User: The target is the ribonuclease VapC from a Puniceicoccaceae bacterium: MEDKRVFVDTNILLAATDTDREHHADAKSFLEGSFSGAWRAFACPQIFREYLVVATRPVKNNGLGLSPAEACGNVETFQKLVQTLSEGPSSQEKLAALILRHNLKGKRIHDANLVATMEAHGLRLLKTYNPQDFRPFAQISLLGHSLNQ
The starting design is a 92-residue minibinder: MSRRKRKKYNAFQEIMADLLIRVAEENDKESKLKVIDLLILLIKQANNDKESIKKAEELKKEVEKAEEGSEELKRIREALIEEIRKFDKEVQ

Co-folded model of the target and the binder:
């Protein structure tokens, strides 16, 4: 039996904690499945920092309007549902290789760091609602709205 | 004039009781420990009910001492499910 190991993008966490988002039910079901053991979900410190930034942003600025206490509490909950991967020397080395291979600049390097972290930990599956952001990275497979099971 | 009530909860917290119960019903200690840890976190976030937190912490210690497959784990499972249902009722 294959063990599904899936890295989650920040927009999964945002959708899971916002009942008004289009993908709320899908995101919530996915994280619940990770807790129950149907699959294994992963994130890293970059994802949690990105969540905190958007979650505390005013709703009028496309955030969730959460207080710092609420946003931090949600990250604590996520950390009970997913496993946190380290961003260590191996991911830094792989990030440099991706930057050179794809001639990456600016904010695109943040997405490459997620891929580098996945590679450092042997992960191939990324769940995201914005697959276009990761299209250049052929070494990963992208999961969208629902799990293909 | 009506005051604005508490904003909606993190929806994830409000509807987790069935998930917690389903995982707590597994026979192993690891499942019960992670259910207890998540339950304590959710209680603290929702209402910080000290009595419920203390009871959950006591259950955690009992799980840590119990042997896999024991009758004690079966008793702990039922007590844990009772605490989950109580929490669920309180946050409704």
């Amino acid at each position: 039996m294959e063990d599904k190991r899936v890295f989650v993008d920040t927009n999964i966490l945002l959708a899971a904690t916002d009942t008004d988002r289009e993908h709320h039910a899908d995101a919530k079901s996915f994280l619940e499945g990770s807790f129950s053991g149907a699959w294994r979900a992963f994130a890293c410190p970059q994802i949690f920092r990105e969540y905190l930034v958007v979650a505390t942003r005013p709703v009028k600025n496309n955030g969730l309007g959460l207080s710092p206490a609420e946003a931090c509490g949600n990250v604590e909950t996520f950390q009970k549902l997913v496993q946190t991967l380290s961003e260590g020397p191996s991911s830094q080395e792989k990030l440099a290789a991706l930057i050179l291979r794809h001639n990456l600049k600016g904010k695109r390097i943040h997405d490459a760091n997620l891929v580098a972290t996945m590679e450092a930990h042997g992960l191939r599956l990324l769940k995201t609602y914005n697959p276009q952001d990761f299209r250049p990275f052929a070494q990963i497979s992208l999961l969208g709205h629902s799990l293909n099971q | 004039m009506s005051r604005r009530k508490r904003k909606k909860y993190n929806a994830f917290q409000e509807i987790m009781a069935d998930l917690l119960i389903r995982v707590a019903e597994e026979n192993d200690k690891e499942s019960k420990l992670k259910v207890i840890d998540l339950l304590i976190l959710l209680i603290k976030q929702a209402n910080n009910d000290k009595e419920s937190i203390k009871k959950a912490e006591e259950l955690k210690k009992e799980v840590e001492k119990a042997e896999e497959g024991s009758e004690e784990l079966k008793r702990i499972r039922e007590a844990l499910i009772e605490e989950i249902r109580k929490f669920d009722k309180e946050v409704q």
Where do they meet?

Model: The binder's second and third helices lie across target helices bearing K28, E32, F35 and N74 to L81, beside a loop carrying D18, T19 and D20. All structures and effects on binding here are computed, judged from a predicted interface rather than measured.

User: What does I15→T + Q45→N do to the binder?

Model: I15 rests on target K28, and Q45 hydrogen-bonds to target G73 and T77. The mutant is a large predicted gain and becomes the baseline. The binder shifts: T15 hydrogen-bonds to the target's A16 backbone and touches T17 and K28, while N45 only grazes the surface. New salt bridges from binder K7 and K8 to the acidic loop may contribute, but neither mutation is isolated.

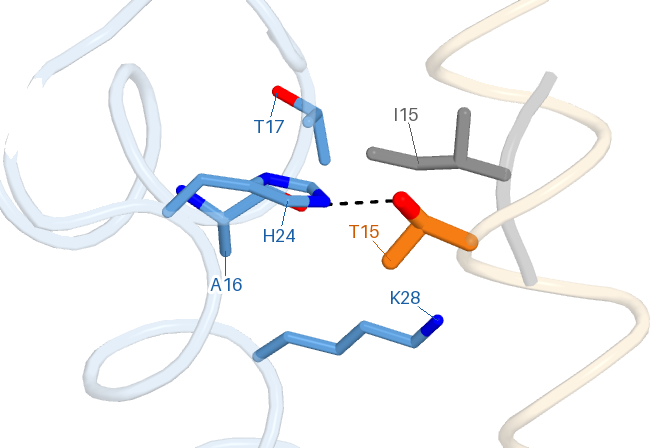
I15→T near target A16, T17, H24 and K28, with the old side chain gray, the new one orange and target residues blue. Each close-up shows one of several predicted models, with close polar atoms joined by dashes; the text counts only contacts that most of the models share.

User: And K5→G + A11→Q?

Model: K5, in the first helix, touches target G65 and L66 and pairs with E70; A11 skims the target's T19 loop. The result is a predicted loss. Q11 reaches T19, but G5 holds nothing, and the pose moves, costing K7 and K8 contacts. Glycine may loosen the helix.

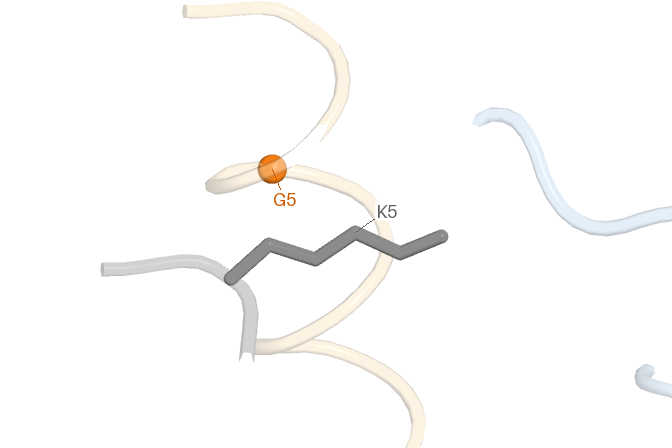
K5→G, with the old binder laid onto the new pose and no target residue close enough to draw.

User: What about A11→I + R22→L?

Model: A11 sits by that loop, and R22 forms a salt bridge with target E32. A large loss is predicted. I11 meets target D18 and H24, while L22 has no stable partner. Losing the charge pair and crowding a polar loop could both hurt.

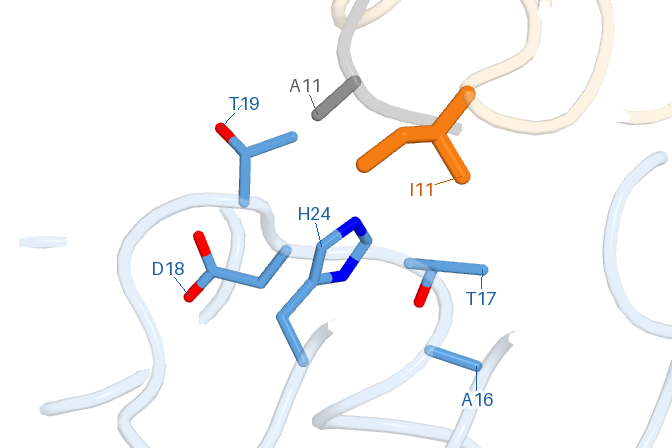
A11→I beside target A16 to T19 and H24.

User: R4→A + K8→L?

Model: R4 touches target V59; K8 lies along target V59 and L64 and pairs with D18 and D20. This brings a large predicted loss. The pose shifts, A4 loses contact and L8 touches only target T17, probably because leucine cannot complement the acidic loop.

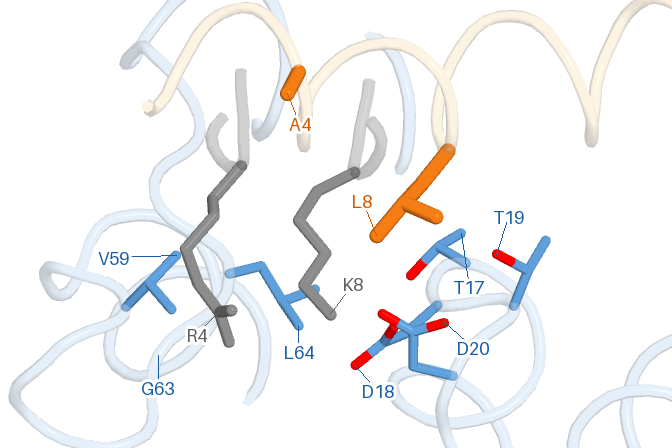
K8→L + R4→A near target T17 to D20, V59 and L64.

User: How does K5→E + L19→I fare?

Model: K5 pairs with target E70, and L19 sits against target L31, E32, F35 and L81. The prediction is essentially unchanged, so the baseline stays. E5 touches only target G65, and I19 keeps all but L81, suggesting that the E70 salt bridge is dispensable.

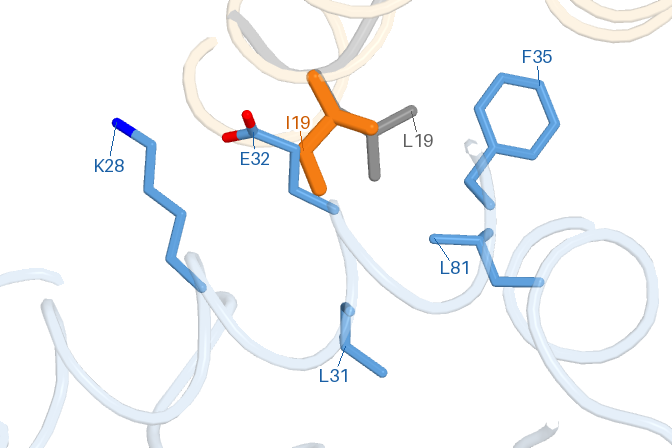
L19→I among target K28, L31, E32, F35 and L81.

User: A11→R + T15→G?

Model: A11 borders the target loop, while T15 bonds to the target's A16 backbone and touches T17 and K28. Together they give a large predicted loss. R11 reaches target T19, but G15 hardly touches anything, and the shifted binder loses salt bridges to the loop. Glycine likely leaves a gap and weakens the helix.

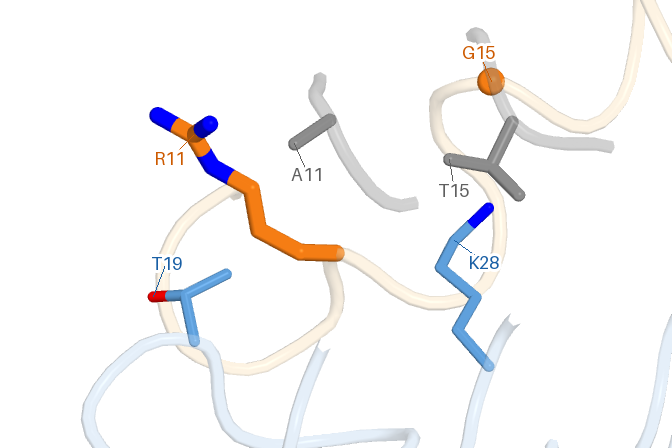
T15→G + A11→R near target T19 and K28, with the old binder laid onto the new pose.

User: What if A11→Q + L19→I are combined?

Model: A11 only brushes the loop, and L19 covers the patch around target F35. This is a predicted gain, and both mutations join the baseline. Q11 hydrogen-bonds to target T19, including its backbone, and I19 trades target L81 for K28. Glutamine's amide plausibly suits the polar loop, though its earlier pairing with G5 shows that context matters.

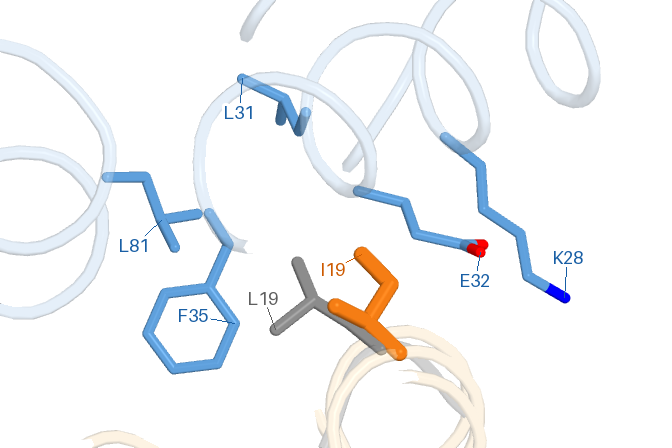
L19→I against target K28, L31, E32, F35 and L81.

User: L20→V + L41→T?

Model: L20 contacts target F35, and L41, in the third helix, spans target E76 and K80. The mutant shows a predicted loss. V20 scarcely reaches F35 and T41 keeps only E76, so the shorter side chains seem to underfill the interface.

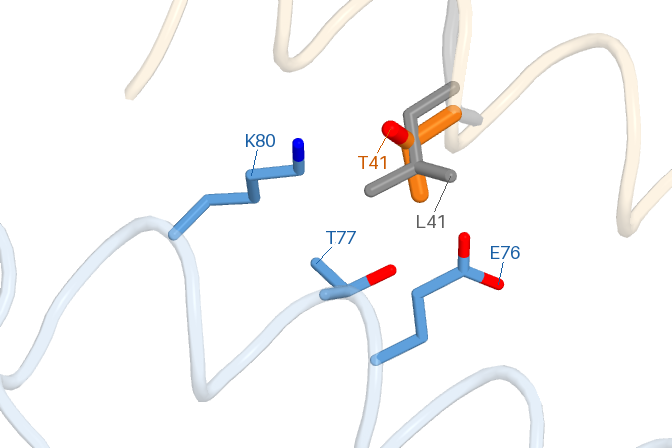
L41→T beside target E76, T77 and K80.

User: And R22→Y + L41→Y?

Model: R22 pairs with target E32, while L41 lies on target E76 and K80. A loss is predicted. Y22 still touches E32, and Y41 touches K80 and hydrogen-bonds to E76. That apparently fails to offset the missing salt bridge and lost packing nearby.

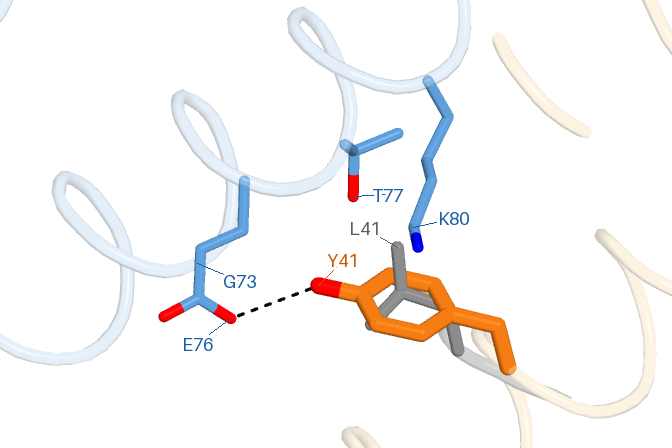
L41→Y near target G73, E76, T77 and K80.

User: T15→G + D18→E?

Model: In this baseline T15 touches target H24 and K28, and binder D18 forms a salt bridge with K28. The predicted loss is large. G15 makes only glancing contact and E18 none that lasts, suggesting that keeping the charge is not enough to hold K28.

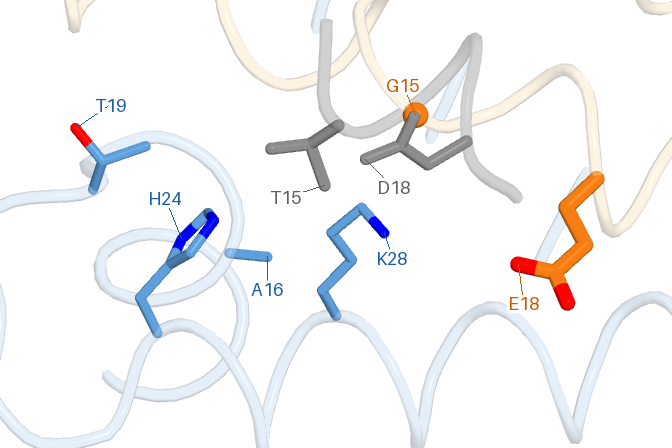
T15→G + D18→E near target A16, T19, H24 and K28.

User: What happens with Y9→N + F12→Q?

Model: Y9 lies on target E70 and N74; F12 nestles among target T17, N74, T77 and F78. The outcome is a large predicted loss. No reliable pose emerges, so new contacts cannot be assigned, but small amides probably cannot replace the surface these rings bury.

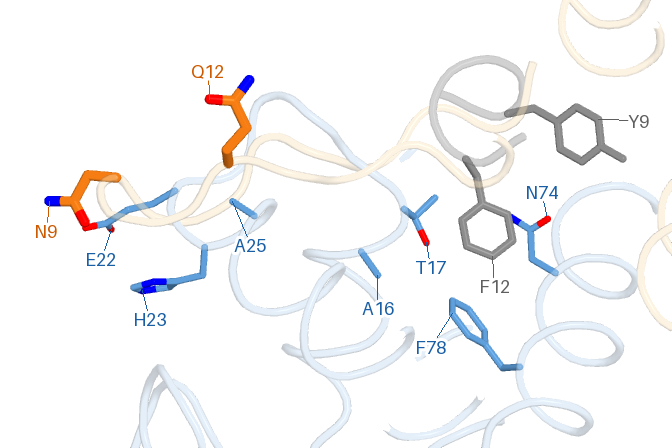
F12→Q + Y9→N laid onto the baseline's pose, near target T17, N74 and F78.

User: Q11→M + Q13→E?

Model: Q11 hydrogen-bonds to target T19, and Q13 grazes target N74. This comes out as a predicted loss. M11 touches target D18 and T19 without hydrogen bonds, and E13 has no steady partner. The loop seems to prefer the amide, though E13 may share responsibility.

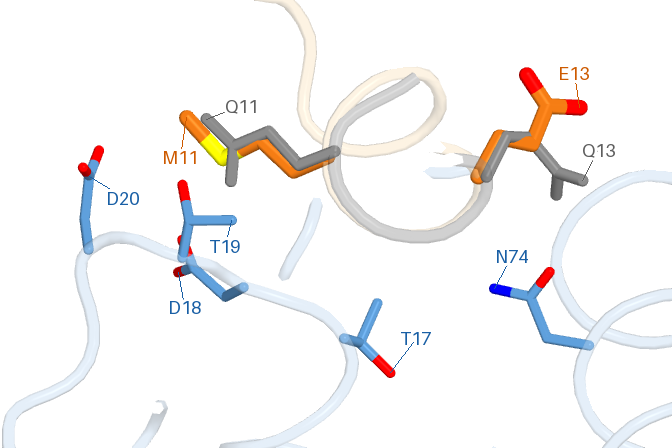
Q11→M + Q13→E near target T17 to D20 and N74.

User: Y9→P + I19→F?

Model: Y9 covers target E70 and N74, and I19 touches target K28, L31, E32 and F35. A large predicted loss follows. P9 makes no lasting contact, F19 misses F35, and binder K8 leaves target V59 and L64. Proline may distort the second helix.

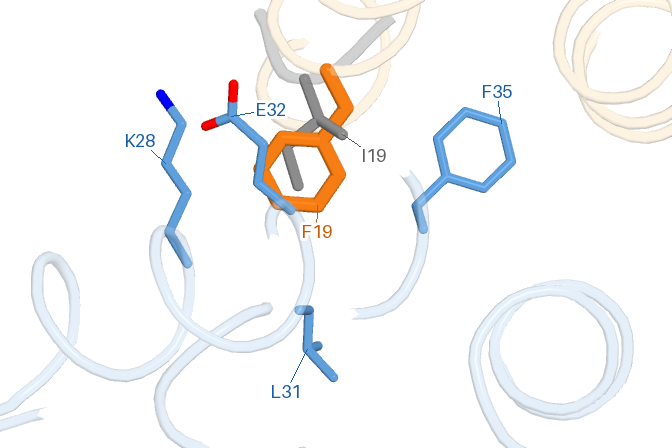
I19→F beside target K28, L31, E32 and F35.

User: How about K8→T + K34→W?

Model: K8 pairs with the acidic loop, while K34 rests on target F35 and bonds to its backbone. The pair produces a large predicted loss. T8 forms no salt bridges; W34 touches target F35 and L81 without the hydrogen bond. Binder L20 and L38 lose F35, perhaps displaced by the bulky ring.

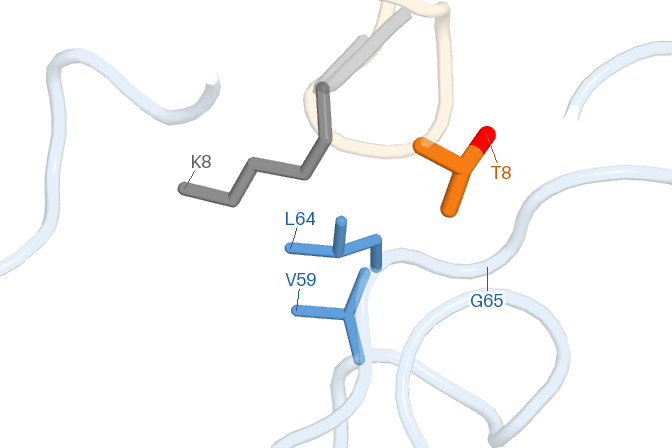
K8→T near target V59, L64 and G65, with the old binder laid onto the new pose.

User: Y9→S + F12→M?

Model: Y9 packs against target E70 and N74, and F12 occupies the pocket by target F78. The prediction is a large loss. M12 keeps the same neighbors, but S9 only skims the target. Lost tyrosine packing is a likely cause, although methionine may also fill the pocket less well.

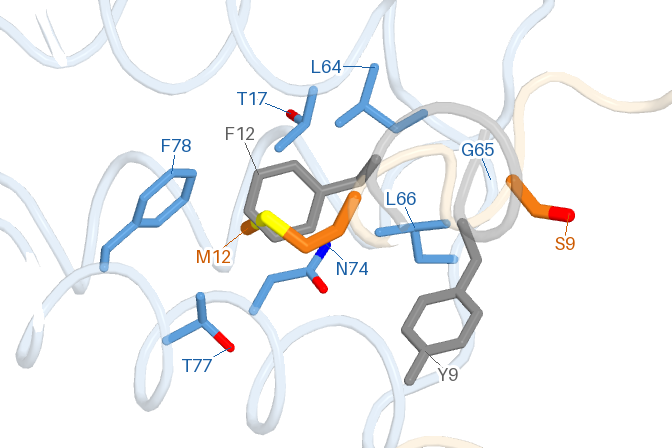
F12→M + Y9→S near target T17, L66, N74, T77 and F78.

User: I19→M + L20→M?

Model: Both touch target F35, and I19 also meets target K28, L31 and E32. Here the predicted loss is large. M19 exchanges K28 and L31 for L81, and M20 loses contact. Flexible methionines may fit this patch less snugly than branched side chains.

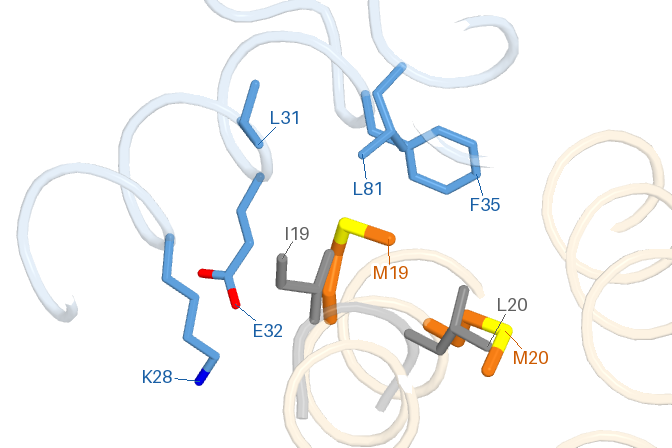
I19→M + L20→M near target K28, L31, E32, F35 and L81.

User: F12→Y + T15→D?

Model: F12 sits in the pocket by target T77 and F78, and T15 touches target H24 and K28. The mutant gives a large predicted loss. Y12 adds a hydrogen bond to T77 and D15 a salt bridge to K28, yet binder Q11 loses its bond to the target's T19 backbone. Burying polar groups may cost more than the new bonds return.

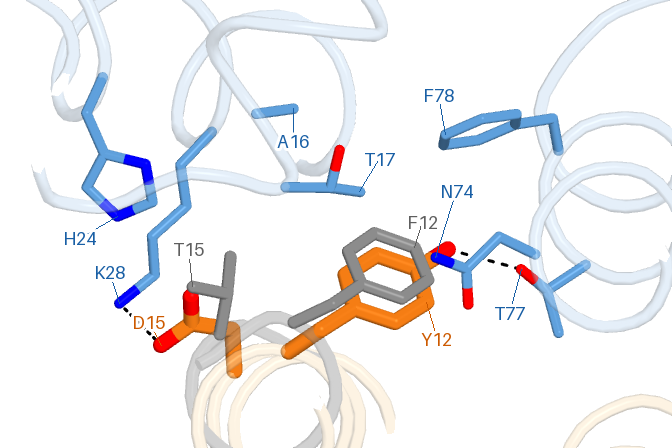
F12→Y + T15→D near target A16, T17, H24, K28, N74, T77 and F78.

User: Which design is best overall?

Model: The baseline carrying A11→Q + I15→T + L19→I + Q45→N, a large predicted gain over the start, with a confidently modelled interface.
Its sequence is: MSRRKRKKYNQFQETMADILIRVAEENDKESKLKVIDLLILLIKNANNDKESIKKAEELKKEVEKAEEGSEELKRIREALIEEIRKFDKEVQ

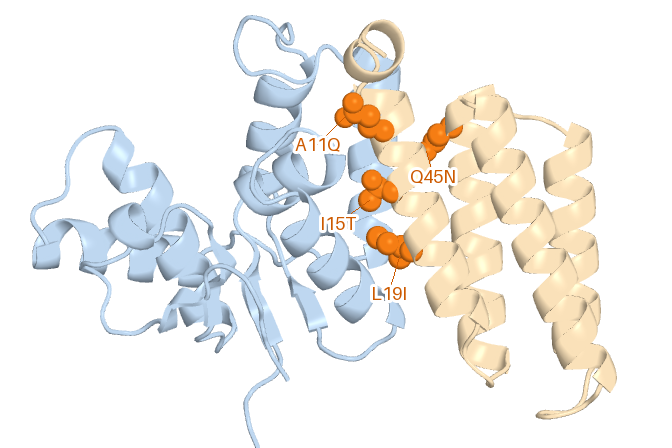
The final complex, with the target pale blue, the binder pale orange and mutated side chains as orange spheres.

User: What does this target want from a binder?

Model: Since mutations come in pairs, individual preferences are inferences. The predictions favor a second helix with K8 at the target's acidic loop, Q11 bonding to target T19, aromatic Y9 and F12 around target N74, and small, neutral T15 by target K28. Binder D18 and R22 supply opposite charges for target K28 and E32. Branched hydrophobic I19 and L20 cover target F35, joined by third-helix K34 and L38, while L41 spans target E76 and K80.

They disfavor glycine or proline in the contacting helices, removing the charge at binder positions 8 or 22, shrinking the aromatics or leucines, and adding polar groups at position 12, even when these make a new hydrogen bond.